An arginine set beside a phenylalanine near the end of a helix distinguishes this site on the target, a helix-turn-helix transcriptional regulator from Alphaproteobacteria. The binder is a nanobody of 126 residues. All structures and binding outcomes described here are computed predictions, and none comes from an assay.

Target sequence: MSDVARSFAMSEATFRRSLARSGLGFSRVLQNTRLEKGLALLQATDAPISQIALECGFKTPSHFSDSFKKRFGIKPKAIRSAGD

Starting design: QVQLVESGGGLVQAGGSLRLSCAVSGRTSSIDRAGWFRQAPGKEREFVATIHWIVGSTLYADSVKGRFTISRDTAKNMVFLQMNSLKIEDTALYYCAVAFLLYTDEVRYPELWDYWGQGTQVTVSS

The predicted pose of the binder on its target:
């Protein structure tokens, strides 16, 4: 990472920002869309988290939960606890 | 397209408290996160706190955990930083910022935030 950033005469943080905005973040944007759908379903329904994970296109509830926390900083279960 | 205006800075004694406000205007429907950064004289701008606009989850720099609280009012498009137990080391220019899409591990990098306020000075005296 830092060697590539030095090659383009930019900081590591600037290089990461450039990658994210140049389209190398395409799968990141697609996964974000799936996770936003998950958030909406968690807020709007009582459906089980395992069912929401599958409806959002995740193969497992644990993959959904880990990805959700990485995106939003909080686990899906906590969304429902906070909305209690 | 998005404008941020900080207020609430000032002079306060060590151990005291201060509340910063940030008014966000313009095209606010795209806000993913709001946050606070600070810059002391001769130092780099450093991360203080962030809040996810919709979910409300928070993250803090280790140096302020337990003393500072970030909050937001999505109806009024306001961001707040409650600063308690202030130390001389907290003296800095405090900036409000917003971002359109940041994952949790990206929030500490100032270069990844999209819009910034002009800052409000906080000075902590002994």
């Amino acid at each position: 990472m830092s060697d590539v950033a030095r090659s383009f005469a930019m900081s590591e943080a600037t290089f990461r920002r450039s990658l994210a905005r140049s389209g190398l973040g395409f799968s990141r944007v697609l996964q974000n869309t799936r996770l936003e759908k998950g958030l909406a379903l968690l807020q709007a329904t009582d459906a089980p988290i395992s069912q929401i994970a599958l409806e959002c296109g995740f193969k497992t509830p644990s993959h959904f939960s880990d990805s959700f926390k990485k995106r939003f900083g909080i686990k899906p279960k906590a969304i429902r606890s906070a909305g209690d | 397209q998005v404008q941020l205006v900080e207020s609430g800075g000032g002079l306060v004694q060590a151990g005291g408290s201060l509340r910063l406000s940030c008014a966000v205007s313009g095209r606010t429907s795209s806000i993913d996160r709001a946050g606070w950064f600070r810059q002391a004289p001769g130092k780099e701008r450093e991360f203080v706190a962030t809040i996810h606009w919709i979910v409300g989850s928070t993250l803090y720099a280790d140096s302020v955990k337990g003393r500072f609280t970030i909050s937001r009012d999505t109806a009024k498009n306001m961001v707040f930083l409650q600063m308690n137990s202030l130390k001389i080391e907290d003296t800095a220019l405090y900036y409000c910022a917003v971002a359109f899409l940041l994952y949790t591990d990206e929030v500490r990098y100032p270069e990844l935030w999209d819009y910034w306020g002009q800052g409000t000075q906080v000075t902590v005296s002994s």

Numbering runs sequentially along each chain and follows no antibody scheme. That arginine, target Arg71, meets both CDR1 and CDR3, while CDR2 covers target Leu39, Phe72, Ile74 and Ile79. Each design modifies the current lead, initially the starting design.

## Design 1: position 102

Benchmarked against the current lead, p.Leu102Arg ranks lower for predicted binding. In CDR3, Leu102 hydrogen-bonds through its backbone to target Arg71. The variant cannot be placed reliably, but adding positive charge beside an arginine plausibly causes repulsion.

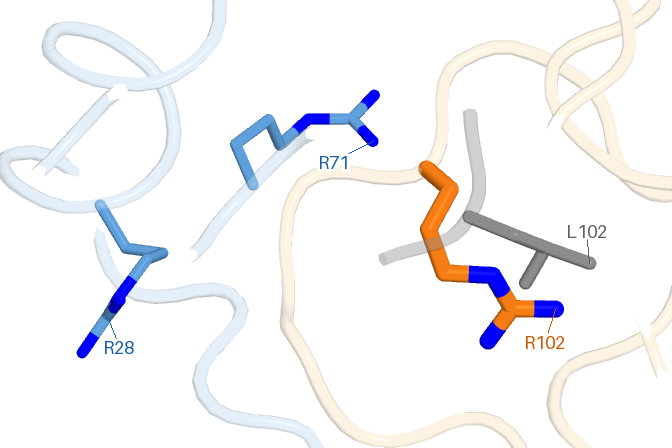
The p.Leu102Arg substitution near target Arg28 and Arg71, with the old side chain gray, the new one orange and target residues blue. Only one of the repeated predictions is pictured each time, with dashes for its possible hydrogen bonds; the description keeps to bonds found in a majority of the models.

## Design 2: positions 55, 57 and 112

Carrying p.Val55Thr, p.Ser57Asp and p.Leu112Gln, the binder is expected to attach less firmly. In the lead, Val55 rests on target Leu39, Phe72 and Ile79, Ser57 hydrogen-bonds to the Phe72 backbone, and the Leu112 backbone bonds to target Arg21. The new pose is uncertain, though greater polarity may suit the hydrophobic patch poorly.

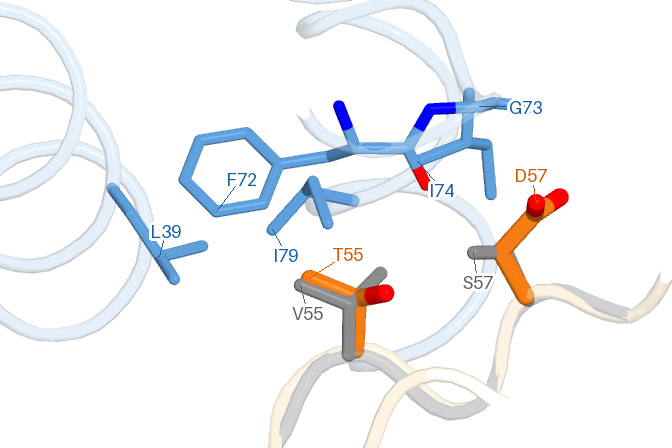
The p.Val55Thr and p.Ser57Asp substitutions, overlaid on the earlier pose, near target Leu39, Phe72 and Ile74.

## Design 3: positions 54, 57 and 112

Together, p.Ile54Leu, p.Ser57Ala and p.Leu112Asn are predicted to leave binding about unchanged. Ile54 only grazes target Leu39 and Gln43, and alanine removes the hydroxyl at 57. No dependable pose emerges, but the result suggests that this hydroxyl is dispensable.

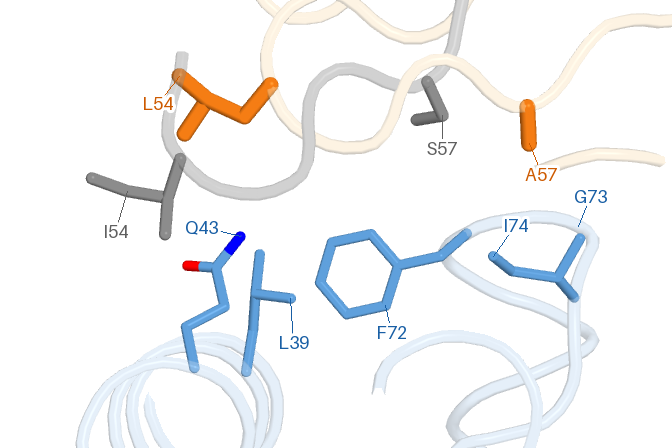
The p.Ser57Ala and p.Ile54Leu substitutions near target Leu39, Gln43 and Phe72.

## Design 4: position 102

The binder with p.Leu102Trp is a weaker predicted hit than the current lead. Its placement is unresolved, but tryptophan, like arginine, may be too large to preserve the backbone bond to target Arg71.

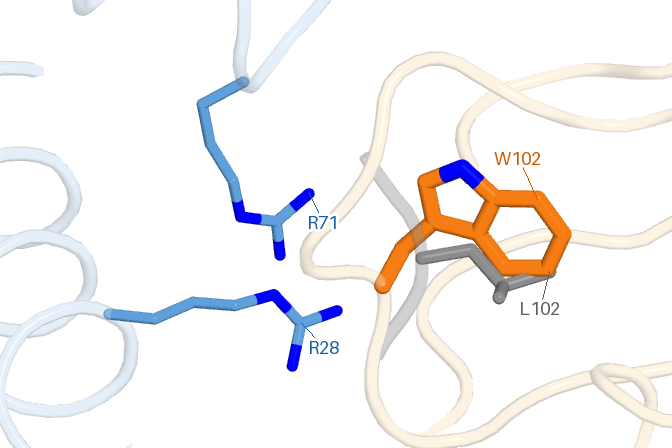
The p.Leu102Trp substitution, overlaid on the earlier pose, beside target Arg28 and Arg71.

## Design 5: position 57

For p.Ser57Asn, the computed comparison with the current lead comes out about even. Asparagine, also small and polar, keeps the hydrogen bond to the target Phe72 backbone and the packing against Ile74. Binder Val55 loses touch with Phe72 and binder Asp32 nears the like-charged target Glu36, apparently at little cost.

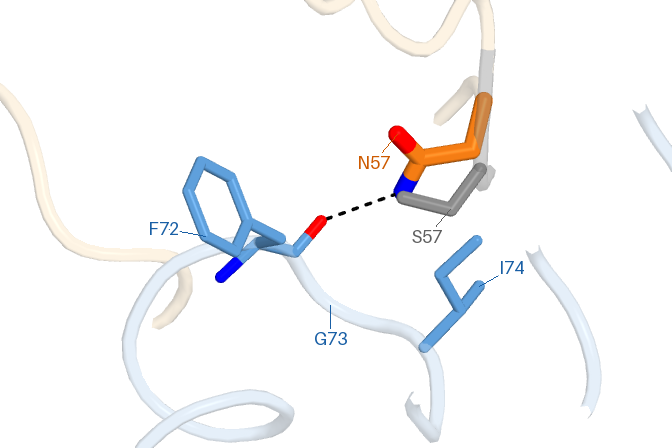
The p.Ser57Asn substitution beside target Phe72, Gly73 and Ile74.

## Design 6: positions 52, 55 and 57

Predicted binding deteriorates after p.His52Leu, p.Val55Leu and p.Ser57Leu. All three original CDR2 residues contact target Phe72. Leucines might seem suited to a nonpolar surface, yet the variant finds no convincing pose, suggesting that shape matters as well as hydrophobicity.

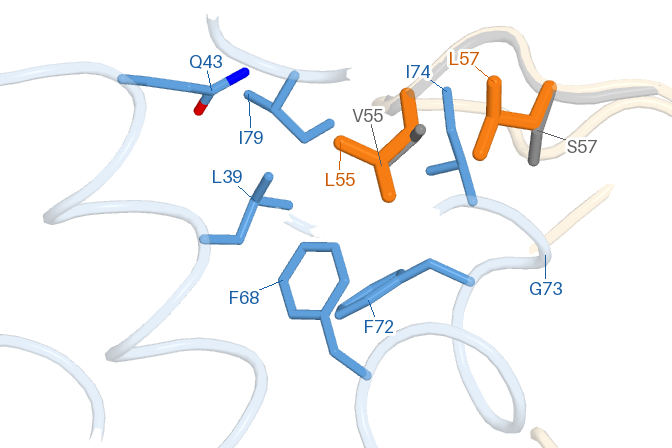
The p.Val55Leu and p.Ser57Leu substitutions, overlaid on the earlier pose, near target Leu39, Phe72 and Ile79.

## Design 7: positions 103, 110 and 112

Against the current lead, the variant combining p.Tyr103Leu, p.Pro110Glu and p.Leu112Ser ranks lower for predicted binding. Tyr103 lies against target Arg28 and Arg71 and hydrogen-bonds to the Arg28 backbone, whereas Pro110 makes no lasting contact. Losing the ring may matter, but three changes and an uncertain pose prevent attribution.

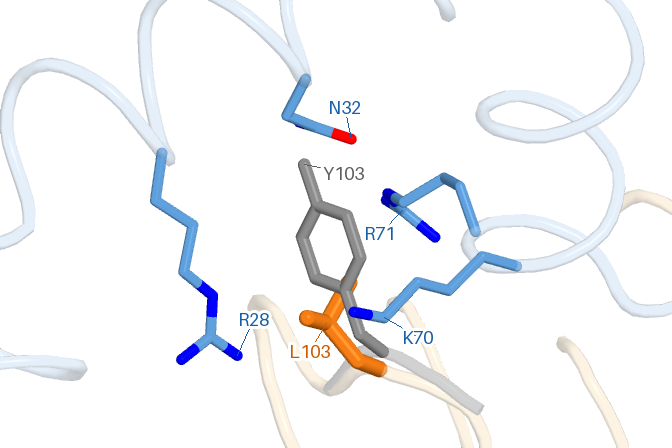
The p.Tyr103Leu substitution among target Arg28, Asn32, Lys70 and Arg71.

## Design 8: position 33

With p.Arg33Tyr, the binder is expected to hold less firmly. In CDR1, Arg33 hydrogen-bonds to the backbone of target Arg71 despite their like charges. No reliable pose results, but that bond may be worth more than relief from repulsion.

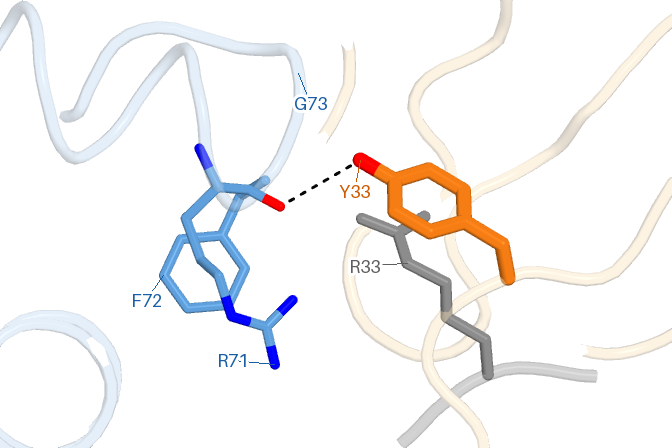
The p.Arg33Tyr substitution beside target Arg71, Phe72 and Gly73.

## Design 9: positions 33, 103 and 111

Combining p.Arg33Tyr, p.Tyr103Ala and p.Glu111Phe is predicted to weaken binding. Two side chains that engage target Arg71 are replaced, along with Glu111, which only brushes target Thr14 and Arg17. The pose is unresolved, and since p.Arg33Tyr is unfavorable alone, the other effects remain unclear.

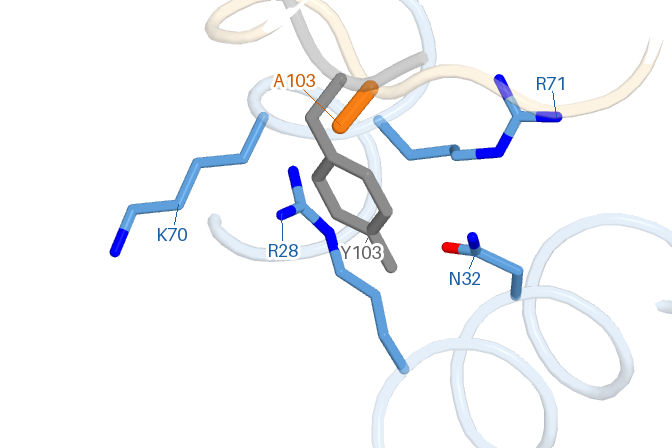
The p.Tyr103Ala substitution near target Arg28, Lys70 and Arg71.

## Design 10: positions 54, 57 and 114

The binder with p.Ile54Leu, p.Ser57Arg and p.Asp114Glu is a weaker predicted hit. It cannot be positioned confidently. Because leucine at 54 is tolerated in design 3 and Asp114 has no stable contact, suspicion falls on the long, charged arginine near target Phe72 and Ile74.

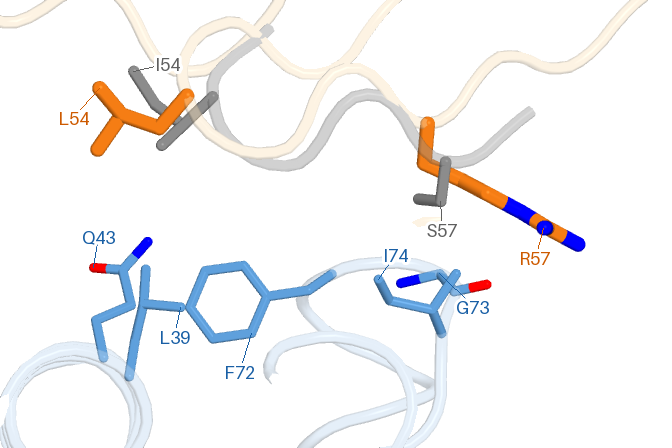
The p.Ser57Arg and p.Ile54Leu substitutions near target Leu39, Phe72 and Ile74.

## Design 11: positions 32, 110 and 112

With p.Asp32Asn, p.Pro110Ala and p.Leu112Asp, the computed comparison favors the current lead. Neutralizing binder Asp32 removes the charge behind its salt bridge to target Arg71. This is a plausible cause, although without a trustworthy pose the two CDR3 substitutions cannot be excluded.

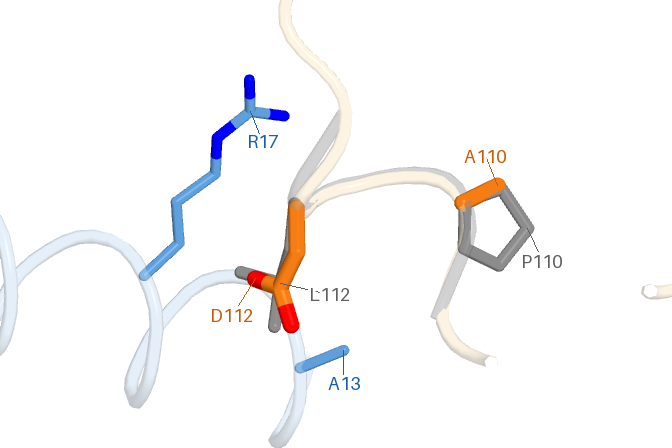
The p.Leu112Asp and p.Pro110Ala substitutions, overlaid on the earlier pose, near target Ala13 and Arg17.

## Design 12: position 104

Predicted binding improves after p.Thr104Val, and this design becomes the current lead. In CDR3, Thr104 hydrogen-bonds to the backbones of target Lys70 and Gly73. Valine, similar in shape, retains only the backbone-to-backbone bond with Lys70 but now packs against that residue, while binder Leu101 gains contact with target Asn32. Nonpolar packing seems more useful here than a hydroxyl.

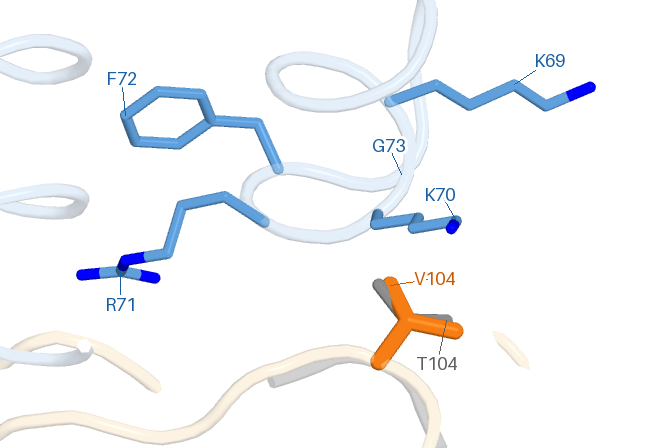
The p.Thr104Val substitution beside target Lys70, Arg71 and Gly73.

## Design 13: position 33

Benchmarked against the current lead, p.Arg33Trp ranks lower for predicted binding. Tryptophan packs against target Phe72 but gives up the bond to the Arg71 backbone. Binder Leu102 and Tyr103 also lose hydrogen bonds, to target Arg71 and Arg28 respectively. These losses apparently outweigh new contacts from binder Ser57 and Phe100.

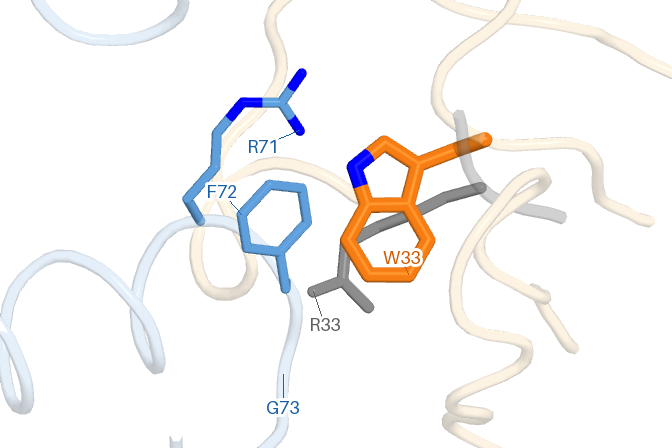
The p.Arg33Trp substitution beside target Arg71, Phe72 and Gly73.

## Design 14: positions 30, 103 and 111

Carrying p.Ser30Asn, p.Tyr103Trp and p.Glu111Gly, the binder is expected to attach more firmly and becomes the current lead. The pose shifts, and Trp103 trades tyrosine's hydrogen bonds for packing across target Arg28, Asn32, Lys70 and Arg71. Position 30 stays out of contact, and position 111 releases target Ala13 and Arg17. The broad indole probably suits the long basic side chains, though its contribution is not isolated.

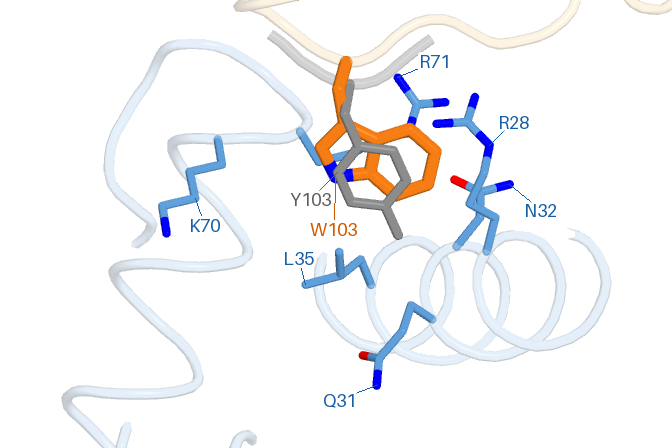
The p.Tyr103Trp substitution among target Arg28, Asn32, Lys70 and Arg71.

## Design 15: positions 33, 101 and 111

Together, p.Arg33Trp, p.Leu101Tyr and p.Gly111Gln are predicted to strengthen binding, and all three pass into the current lead. The pose shifts again. Where Leu101 touches only target Asn32, tyrosine also reaches Met10, Thr14, Ser18, Val29 and Arg71, and hydrogen-bonds with Arg21 and Arg28. Binder Trp103 extends to target Gln31 and Leu35, while Gln111 has no persistent contact. Trp33 again meets target Phe72, so its earlier penalty may depend on context or be offset here.

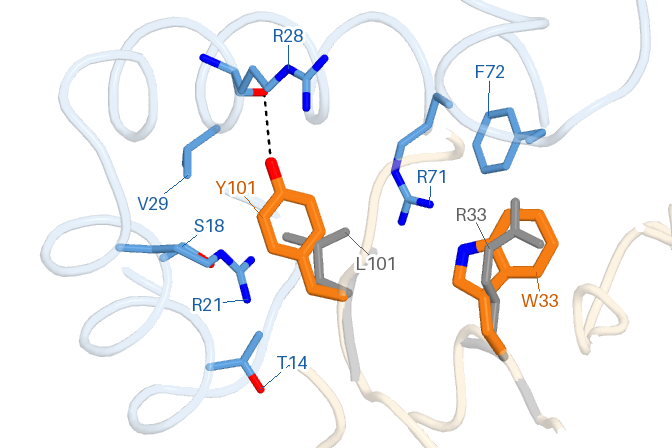
The p.Leu101Tyr and p.Arg33Trp substitutions near target Ser18, Arg28 and Phe72, with the old binder overlaid on the new pose.

## Design 16: positions 54, 101 and 112

The binder with p.Ile54Val, p.Tyr101Leu and p.Leu112Lys is predicted to be comparable to the current lead, which is retained. Position 54 remains peripheral, Leu101 keeps contact only with target Arg28 and Asn32, and Lys112 leaves target Arg21. Binder Asp105 also loses its salt bridge to Arg28. The contacts do not explain the tie, which cautions against crediting Tyr101 alone for the preceding gain.

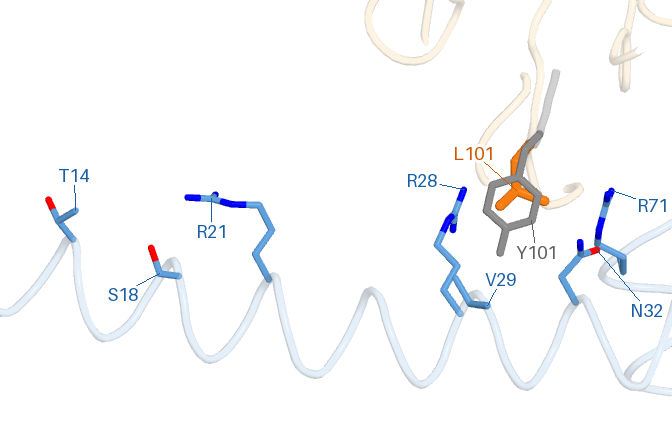
The p.Tyr101Leu substitution near target Ser18, Arg28 and Asn32.

## Design 17: position 104

For p.Val104Met, the computed comparison favors the current lead. The backbone bond to target Lys70 survives, but the packing moves from Lys70 to Gly73. A compact, branched, nonpolar side chain appears to fit better than a long, flexible one.

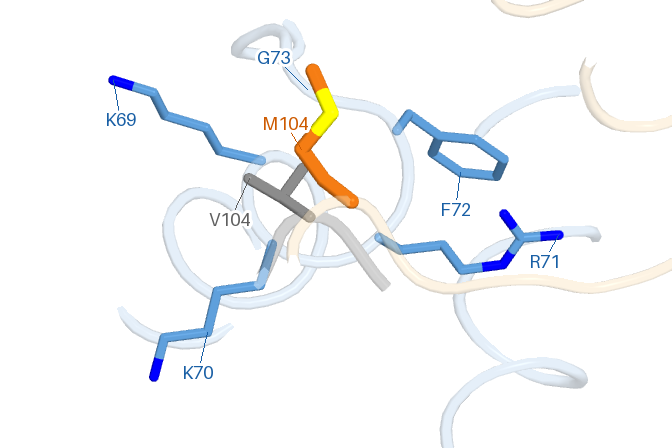
The p.Val104Met substitution beside target Lys70 and Gly73.

## Design 18: positions 100, 101 and 103

Predicted binding deteriorates sharply after p.Phe100Arg, p.Tyr101Leu and p.Trp103Tyr. Leu101 again covers little surface, and Tyr103 bonds to target Asn32 but no longer reaches Gln31 or Leu35. Binder Asp105 and Asp114 lose salt bridges to target Arg28 and Arg17, and Arg100 finds no stable partner. Since leucine at 101 is tolerated in design 16, the smaller ring at 103, the added charge or the combination may be responsible.

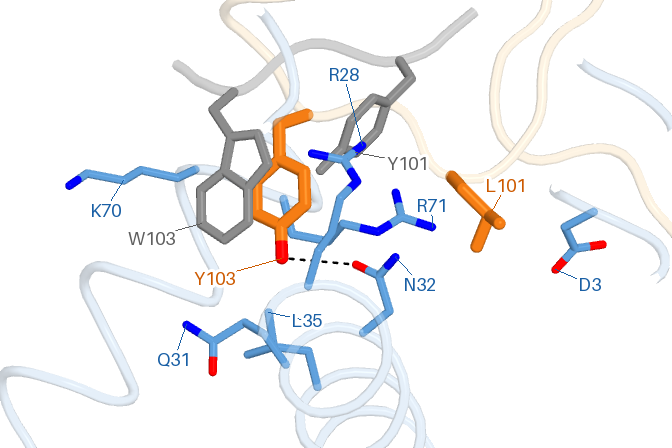
The p.Trp103Tyr and p.Tyr101Leu substitutions near target Arg28, Gln31, Leu35 and Arg71.

## What the target asks of a binder

Design 15 is the best overall, with a confidently modelled interface and far better predicted binding than the start. It carries p.Ser30Asn, p.Arg33Trp, p.Leu101Tyr, p.Tyr103Trp, p.Thr104Val and p.Glu111Gln.

Final design: QVQLVESGGGLVQAGGSLRLSCAVSGRTSNIDWAGWFRQAPGKEREFVATIHWIVGSTLYADSVKGRFTISRDTAKNMVFLQMNSLKIEDTALYYCAVAFYLWVDEVRYPQLWDYWGQGTQVTVSS

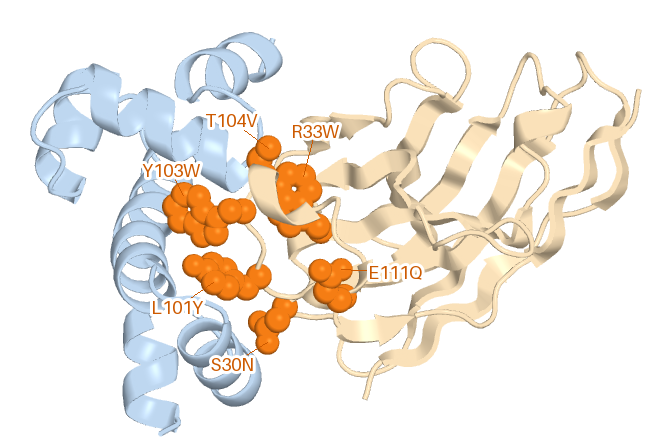
The final complex, with the target pale blue, the binder pale orange and side chains that differ from the start as orange spheres.

The predictions favor a CDR3 that packs closely against the target's basic residues: tryptophan at 103 across Arg28, Lys70 and Arg71, valine at 104 against Lys70, and leucine retained at 102. Tyrosine at 101 covers a broad surface, although leucine can match it alongside other substitutions. Around this core, binder Asp32, Asp105, Glu106 and Asp114 pair with target arginines. The patch around target Phe72 is served by His52, Val55 and a small, neutral residue at 57, with tryptophan at 33 supported only in combination.

The predictions discourage arginine or tryptophan at 102, methionine at 104 and a lone aromatic substitution at 33. Less certainly, because the evidence comes from combined substitutions, they also argue against shrinking residue 103, neutralizing binder Asp32, and placing charged or bulky side chains at 57.